# A minibinder against a helical face of ribonucleoside-diphosphate reductase subunit beta

The binder covered a largely helical surface of ribonucleoside-diphosphate reductase subunit beta, where a strip of leucine, alanine and phenylalanine side chains was bordered by polar residues. Its two helices lay against this strip, and its C-terminal tail ran along a neighbouring target loop.

Target sequence: MAKYLDGSANHWMPEEIPMHDDIKCWNDPQALRPEEREMVERNLGFFSTADSLVANNLVLAVYKHITNPECRQYLLRQAFEEAIHTHAYQYCVQSLGLDEARIFNMYRELPAVATKAEWALPFTQSLGDPTFKTGTHKDNQRLLRDLIAFYVVFEGIFFYVGFTQILSLGRRNKLTGVSQQFQYILRDESMHMNFGIDVINQIKNENPTLWTEEFQQEMINLITKGVELETQYGRDTMPKPMLGMDAQKFEEYIKFIANRRFESIGLPHQYPGATNPFEWMSEMMDLNKEKNFFETRVTEYKTGGQLKF

Starting binder: NEEELEEKQEELEEEFIDLYREFSENPPSFSNDEVREALFRLAEILEEFQEVVEKSKSKNIFKR

Structures and binding changes alike were computed, not measured, and reflect how a structure prediction model rated each variant's interface. Each candidate was made from, and compared with, the best design so far, called the reference. Target residues are labelled as such, and all others belong to the binder.

## The tail and the central hydrophobic strip

The first candidate was Q9N+N60L. Q9 had no stable contact, while N60 in the tail formed backbone hydrogen bonds with target T67 and N68. It ranked about level with the starting design, which remained the reference. Leucine kept both bonds, as expected for interactions made by the main chain.

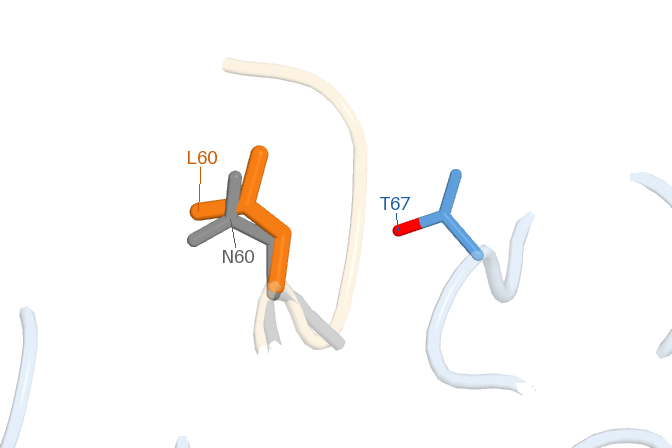
N60L beside target T67, with the old side chain in gray, the new one in orange and the target in blue. Only one of the repeated predictions is pictured each time, with dashes for its possible hydrogen bonds; the discussion ignores those that don't recur across predictions.

E47V+S58K changed a glutamate with no lasting contact and a serine that only grazed target N68 and P69. Predicted binding was essentially unchanged. K58 rested against target P69 and V47 stayed out of contact, so the added peripheral packing seemed to count for little.

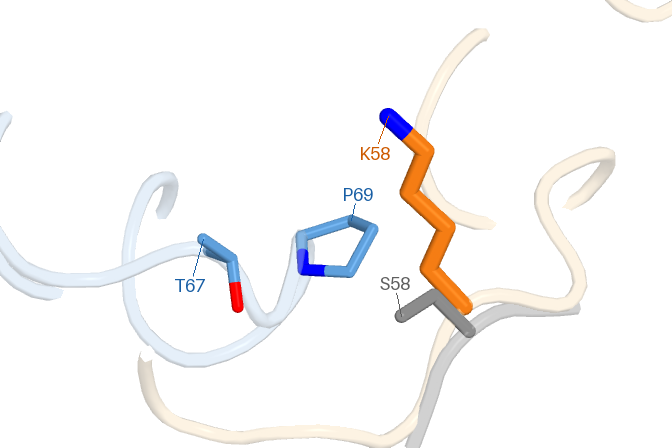
S58K with target T67 and P69.

In F16L+N60A, the original phenylalanine of the first helix lay on target L76, A79 and F80, and the asparagine supplied backbone bonds to target T67 and N68. This candidate ranked worse and could not be placed reliably on the target. Because position 60 had tolerated leucine, the loss of the aromatic ring was the likelier cause, although neither mutation was tested alone.

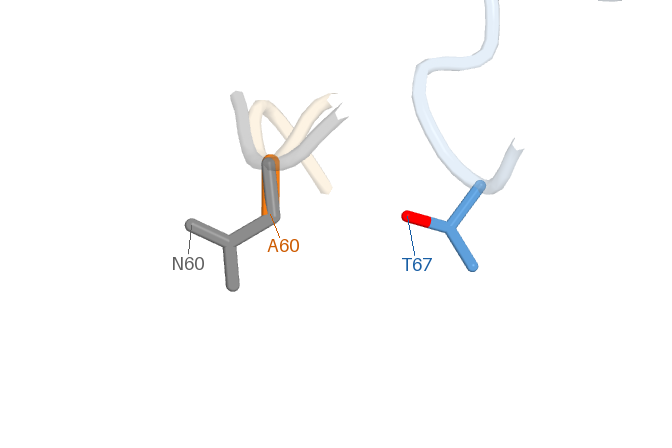
N60A beside target T67.

F16P+V35E+L46F+K63M altered the same phenylalanine and three other contacts. V35 had touched target H87, L46 had covered target L76, R77 and F80, and the K63 backbone had bonded to target T134. The modelled interaction became far weaker, with no dependable binding geometry. Proline may have disrupted the first helix, but a new charge at 35 or a bulky ring at 46 could also have contributed.

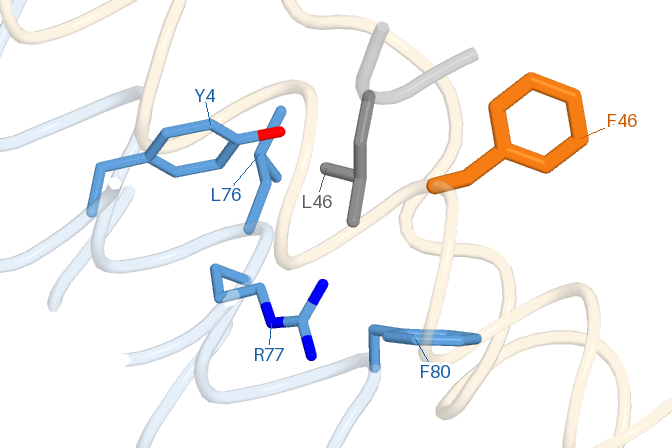
L46F, laid onto the earlier design's pose, with target Y4, L76, R77 and F80.

F16L+E47R paired the replacement of the ring over target L76, A79 and F80 with a charge reversal at the non-contacting E47. It was predicted to bind worse, and its placement was uncertain. Position 47 had accepted valine, and both F16L candidates had fallen behind, suggesting that leucine could not cover this hydrophobic patch as phenylalanine did.

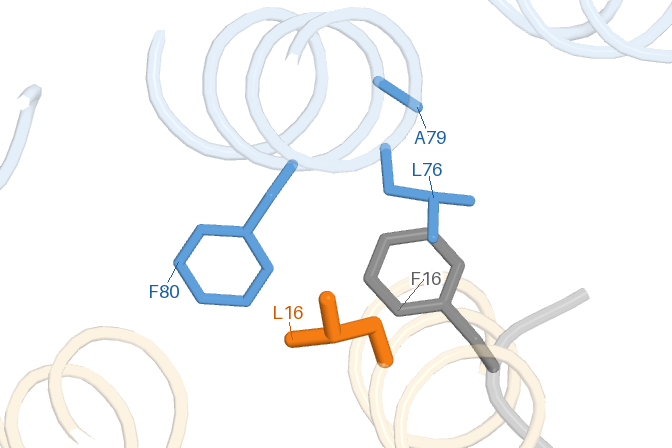
F16L with target L76, A79 and F80.

## The flanks of the helices and the tail's hydrophobic patch

E54S shortened a side chain near the end of the second helix that had only brushed target M1. The ranking hardly moved. Serine made no persistent contact, consistent with a position outside the working interface.

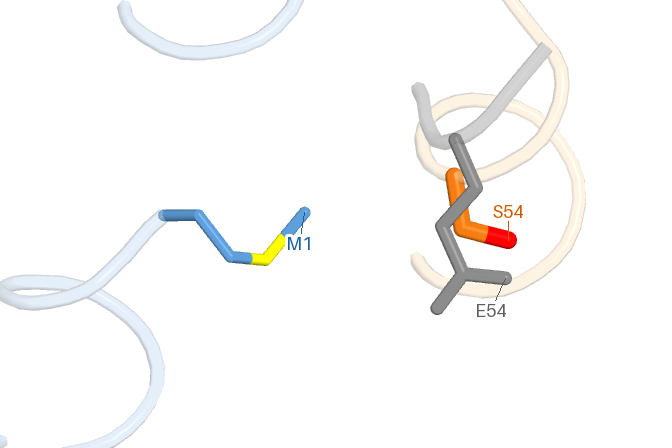
E54S near target M1.

F62W enlarged the tail's aromatic residue, which sat among target T134, N140, L143, I203 and N207 and bonded through its backbone to target T67. The modelled interaction was about as strong as before. Tryptophan kept the bond and the packing on target N140, L143 and I203 but lost the rest, and R64 lost its salt bridge to target E206. The patch apparently accommodated either ring.

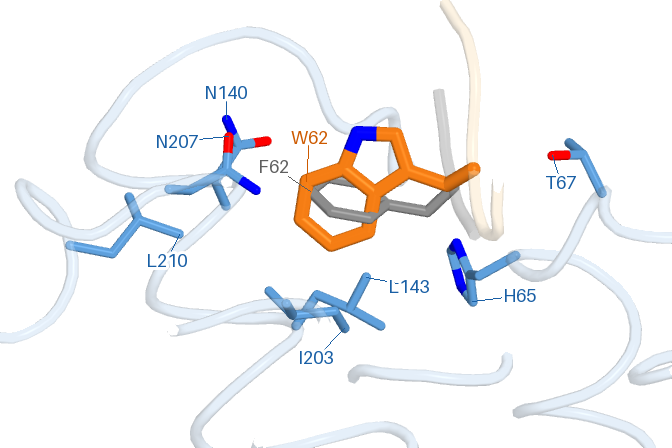
F62W among target T67, N140, L143, I203 and N207.

F23W+L42A enlarged a residue touching target A83 and shrank one touching target F80. The candidate ranked much like the reference, still the starting design. Both new residues kept their partners, although the first helix shed contacts with target N56, L60 and A79. Size seemed to matter little at these positions, unless the two mutations offset each other.

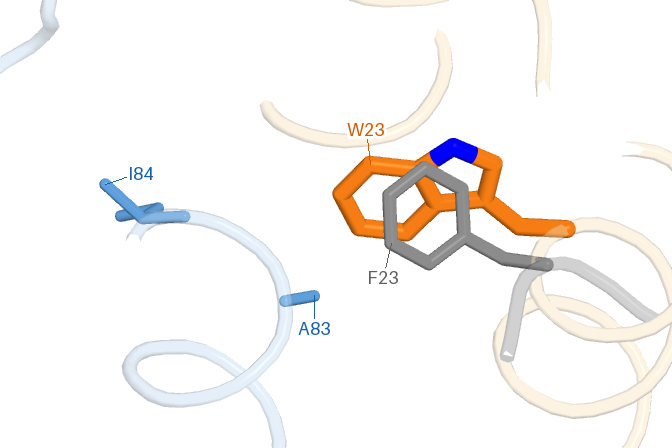
F23W with target A83 and I84.

## The contact faces of the two helices

L46I moved the branch point of the side chain lying over target L76, R77 and F80. The candidate was predicted to bind better and became the reference. Isoleucine retained those partners and added a backbone hydrogen bond to target Q73. Nearby, Q50 also bonded to target Q73 and F49 reached target R72, while some packing elsewhere was lost, including that of F16 on target F80. Branching closer to the backbone probably let the second helix settle more favourably against the target.

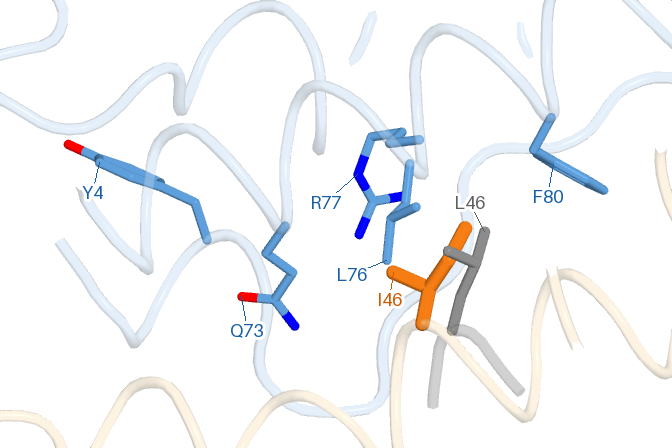
L46I with target Y4, Q73, L76, R77 and F80.

Y20F+F62W combined two aromatic substitutions. Y20 had hydrogen-bonded to target N56 and packed against target N56, L60, A79 and A83, while F62 occupied the patch around target L143 and I203. The modelled interaction strengthened, and both mutations were carried forward. F20 kept the packing without the hydrogen bond, and W62 touched target T134, N140, L143 and I203. Since F62W alone had made no difference, Y20F was the likelier contributor, though that comparison predated L46I. A ring without a hydroxyl may have better suited these mostly nonpolar surroundings.

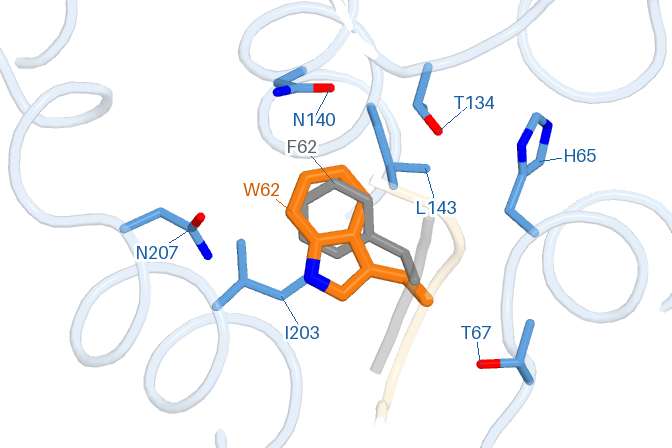
F62W among target T67, T134, N140, L143 and I203.

S24A+V53A trimmed a serine beside target N56 and a valine spanning target P69, E70 and Q73. This candidate ranked far worse. A24 still touched target N56, but A53 reached only target P69, and I46 lost its backbone bond to target Q73. The valine plausibly supported this end of the second helix, although an effect of S24A could not be excluded.

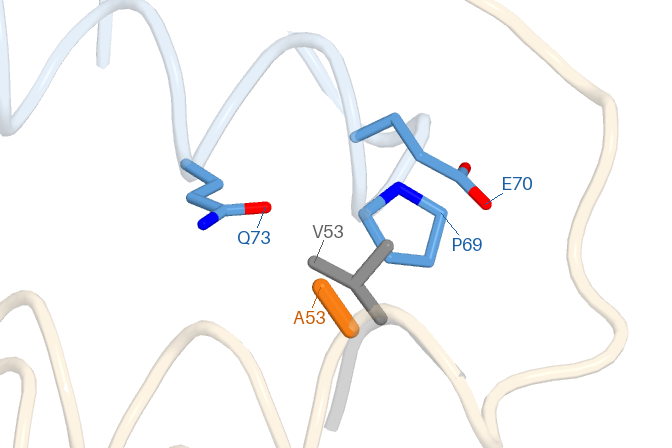
V53A with target P69, E70 and Q73.

S24M+P27H changed the far end of the first helix, where S24 met target N56 and P27 met target T86 and Q90. Predicted binding improved, making this the new reference. Methionine extended onto target A83 and T86, while histidine lay against target T86, H87 and Q90 and hydrogen-bonded to the last. The longer nonpolar chain, the new polar bond or both could explain the gain.

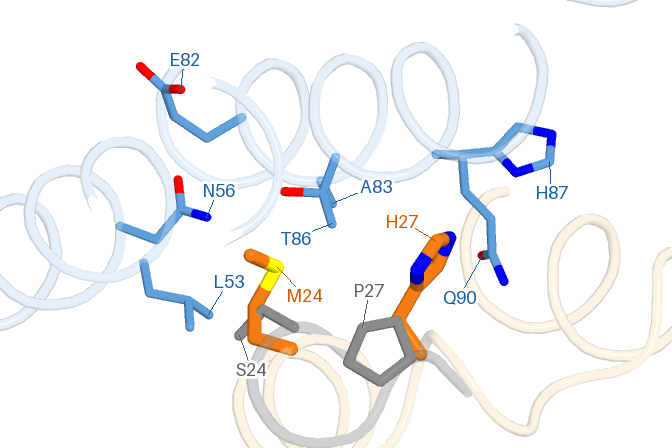
S24M+P27H with target N56, A83, T86, H87 and Q90.

## The helix faces and their junction with the tail

F49L+V52S replaced a ring resting on target R72, Q73 and L76 and a valine only just within reach of target P69. The modelled interaction weakened. L49 merely skimmed target Q73 and L76, and S52 had no stable partner. Q50 lost its bond to target Q73, as did N60 its backbone bonds to target T67 and N68. Leucine was probably too small to fill the ring's place, though V52S may have shared responsibility.

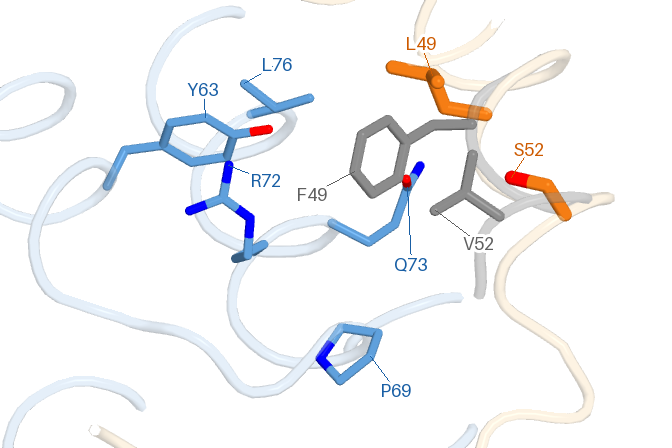
F49L+V52S with target P69, R72, Q73 and L76.

The next candidate was E13L+P28I+I46E+E47H. E13 had formed a hydrogen bond with target Y63 and a salt bridge with target R72, and the P28 backbone had bonded to target Q90. I46 had covered target L76, R77 and F80, whereas E47 had no steady partner. The combination ranked worse. L13 exchanged its polar bonds for packing, E46 gained a bond to target Q73 but left target F80, and N60 again lost its backbone bonds. New contacts, including I28 with target F104 and a salt bridge from E10 to target R72, did not compensate. A carboxylate on the hydrophobic strip and the loss of the E13 bonds were both plausible costs.

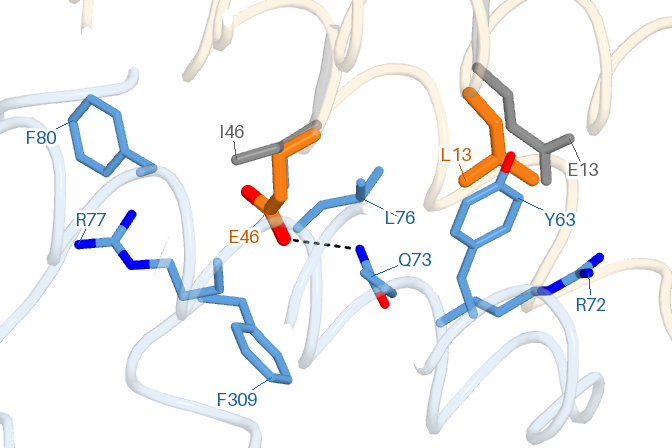
I46E and E13L with target Y63, R72, Q73, L76, R77 and F80.

I17F+S58R+N60D+I61L involved the first helix and the tail. I17 had touched target L60, and S58 had lightly met target T67, N68 and P69. N60 and I61 had made backbone bonds to the target loop, with I61 also packing against target Q202 and F294. The candidate was predicted to bind better and replaced the reference. F17 spanned target L60, Y63 and L76, and R58 lay on target P69. D60 preserved its bonds, while L61 left target F294 but paired its backbone with both target T67 and N68. Broader aromatic packing and closer pairing of the tail were reasonable explanations, but could not be separated.

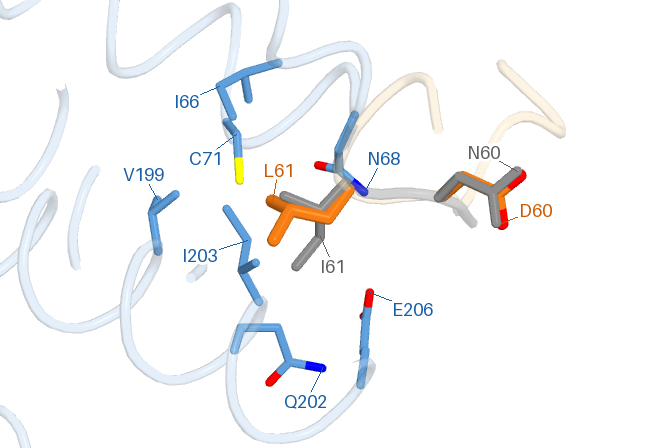
I61L and N60D with target I66, N68, Q202 and I203.

V35R+L39F+L42M+V53I ran along the second helix. V35 had touched target H87; L39, target M13, F80, A83 and I84; L42, target F80; and V53, target P69, E70 and Q73. Predicted binding stayed about the same, and the reference was retained. Each position kept its partners, R35 added a salt bridge to target E15 and a hydrogen bond to target H87, and F39 also reached that histidine. The contacts did not explain why these additions brought no gain.

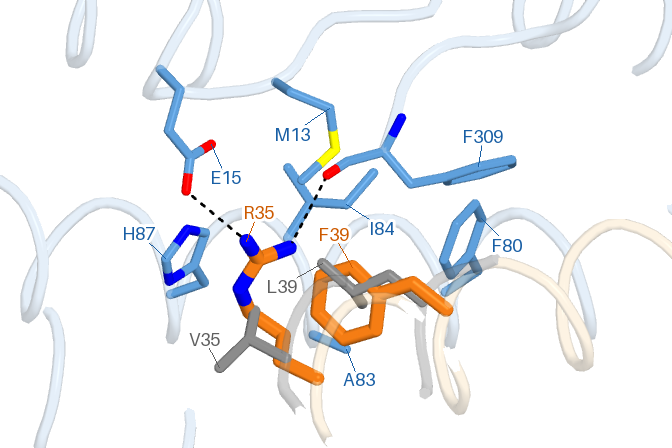
L39F and V35R with target M13, E15, F80, A83, I84 and H87.

## The interface as a whole

The best design carried I17F+Y20F+S24M+P27H+L46I+S58R+N60D+I61L+F62W. It ranked far better than the starting binder, and its interface was predicted with confidence.

Final binder: NEEELEEKQEELEEEFFDLFREFMENHPSFSNDEVREALFRLAEIIEEFQEVVEKSKRKDLWKR

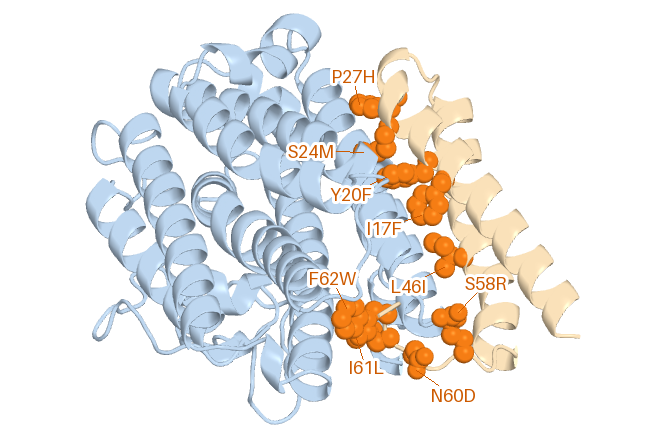
The final complex, with the target in pale blue, the binder in pale orange and side chains that differ from the start as orange spheres.

The predictions favoured a broad nonpolar face on the first helix, with phenylalanines at 16, 17 and 20 covering target L60, Y63, L76, A79 and A83, and M24 continuing to target T86. Polar residues bounded this face, E13 pairing with target Y63 and R72, and H27 with target Q90. On the second helix they favoured isoleucine at 46, the only gain traced to a single mutation, along with an aromatic ring at 49 and valine or isoleucine at 53. Positions 39 and 42 accepted different nonpolar residues against target F80. The tail was held by backbone bonds to target T67 and N68, with phenylalanine or tryptophan at 62 against target L143 and I203.

The predictions argued against smaller side chains at 16, 49 and 53, proline in the middle of the first helix, a charge at 46 and removal of the E13 carboxylate. Each of these was tested only alongside other mutations, so its individual cost remained an inference.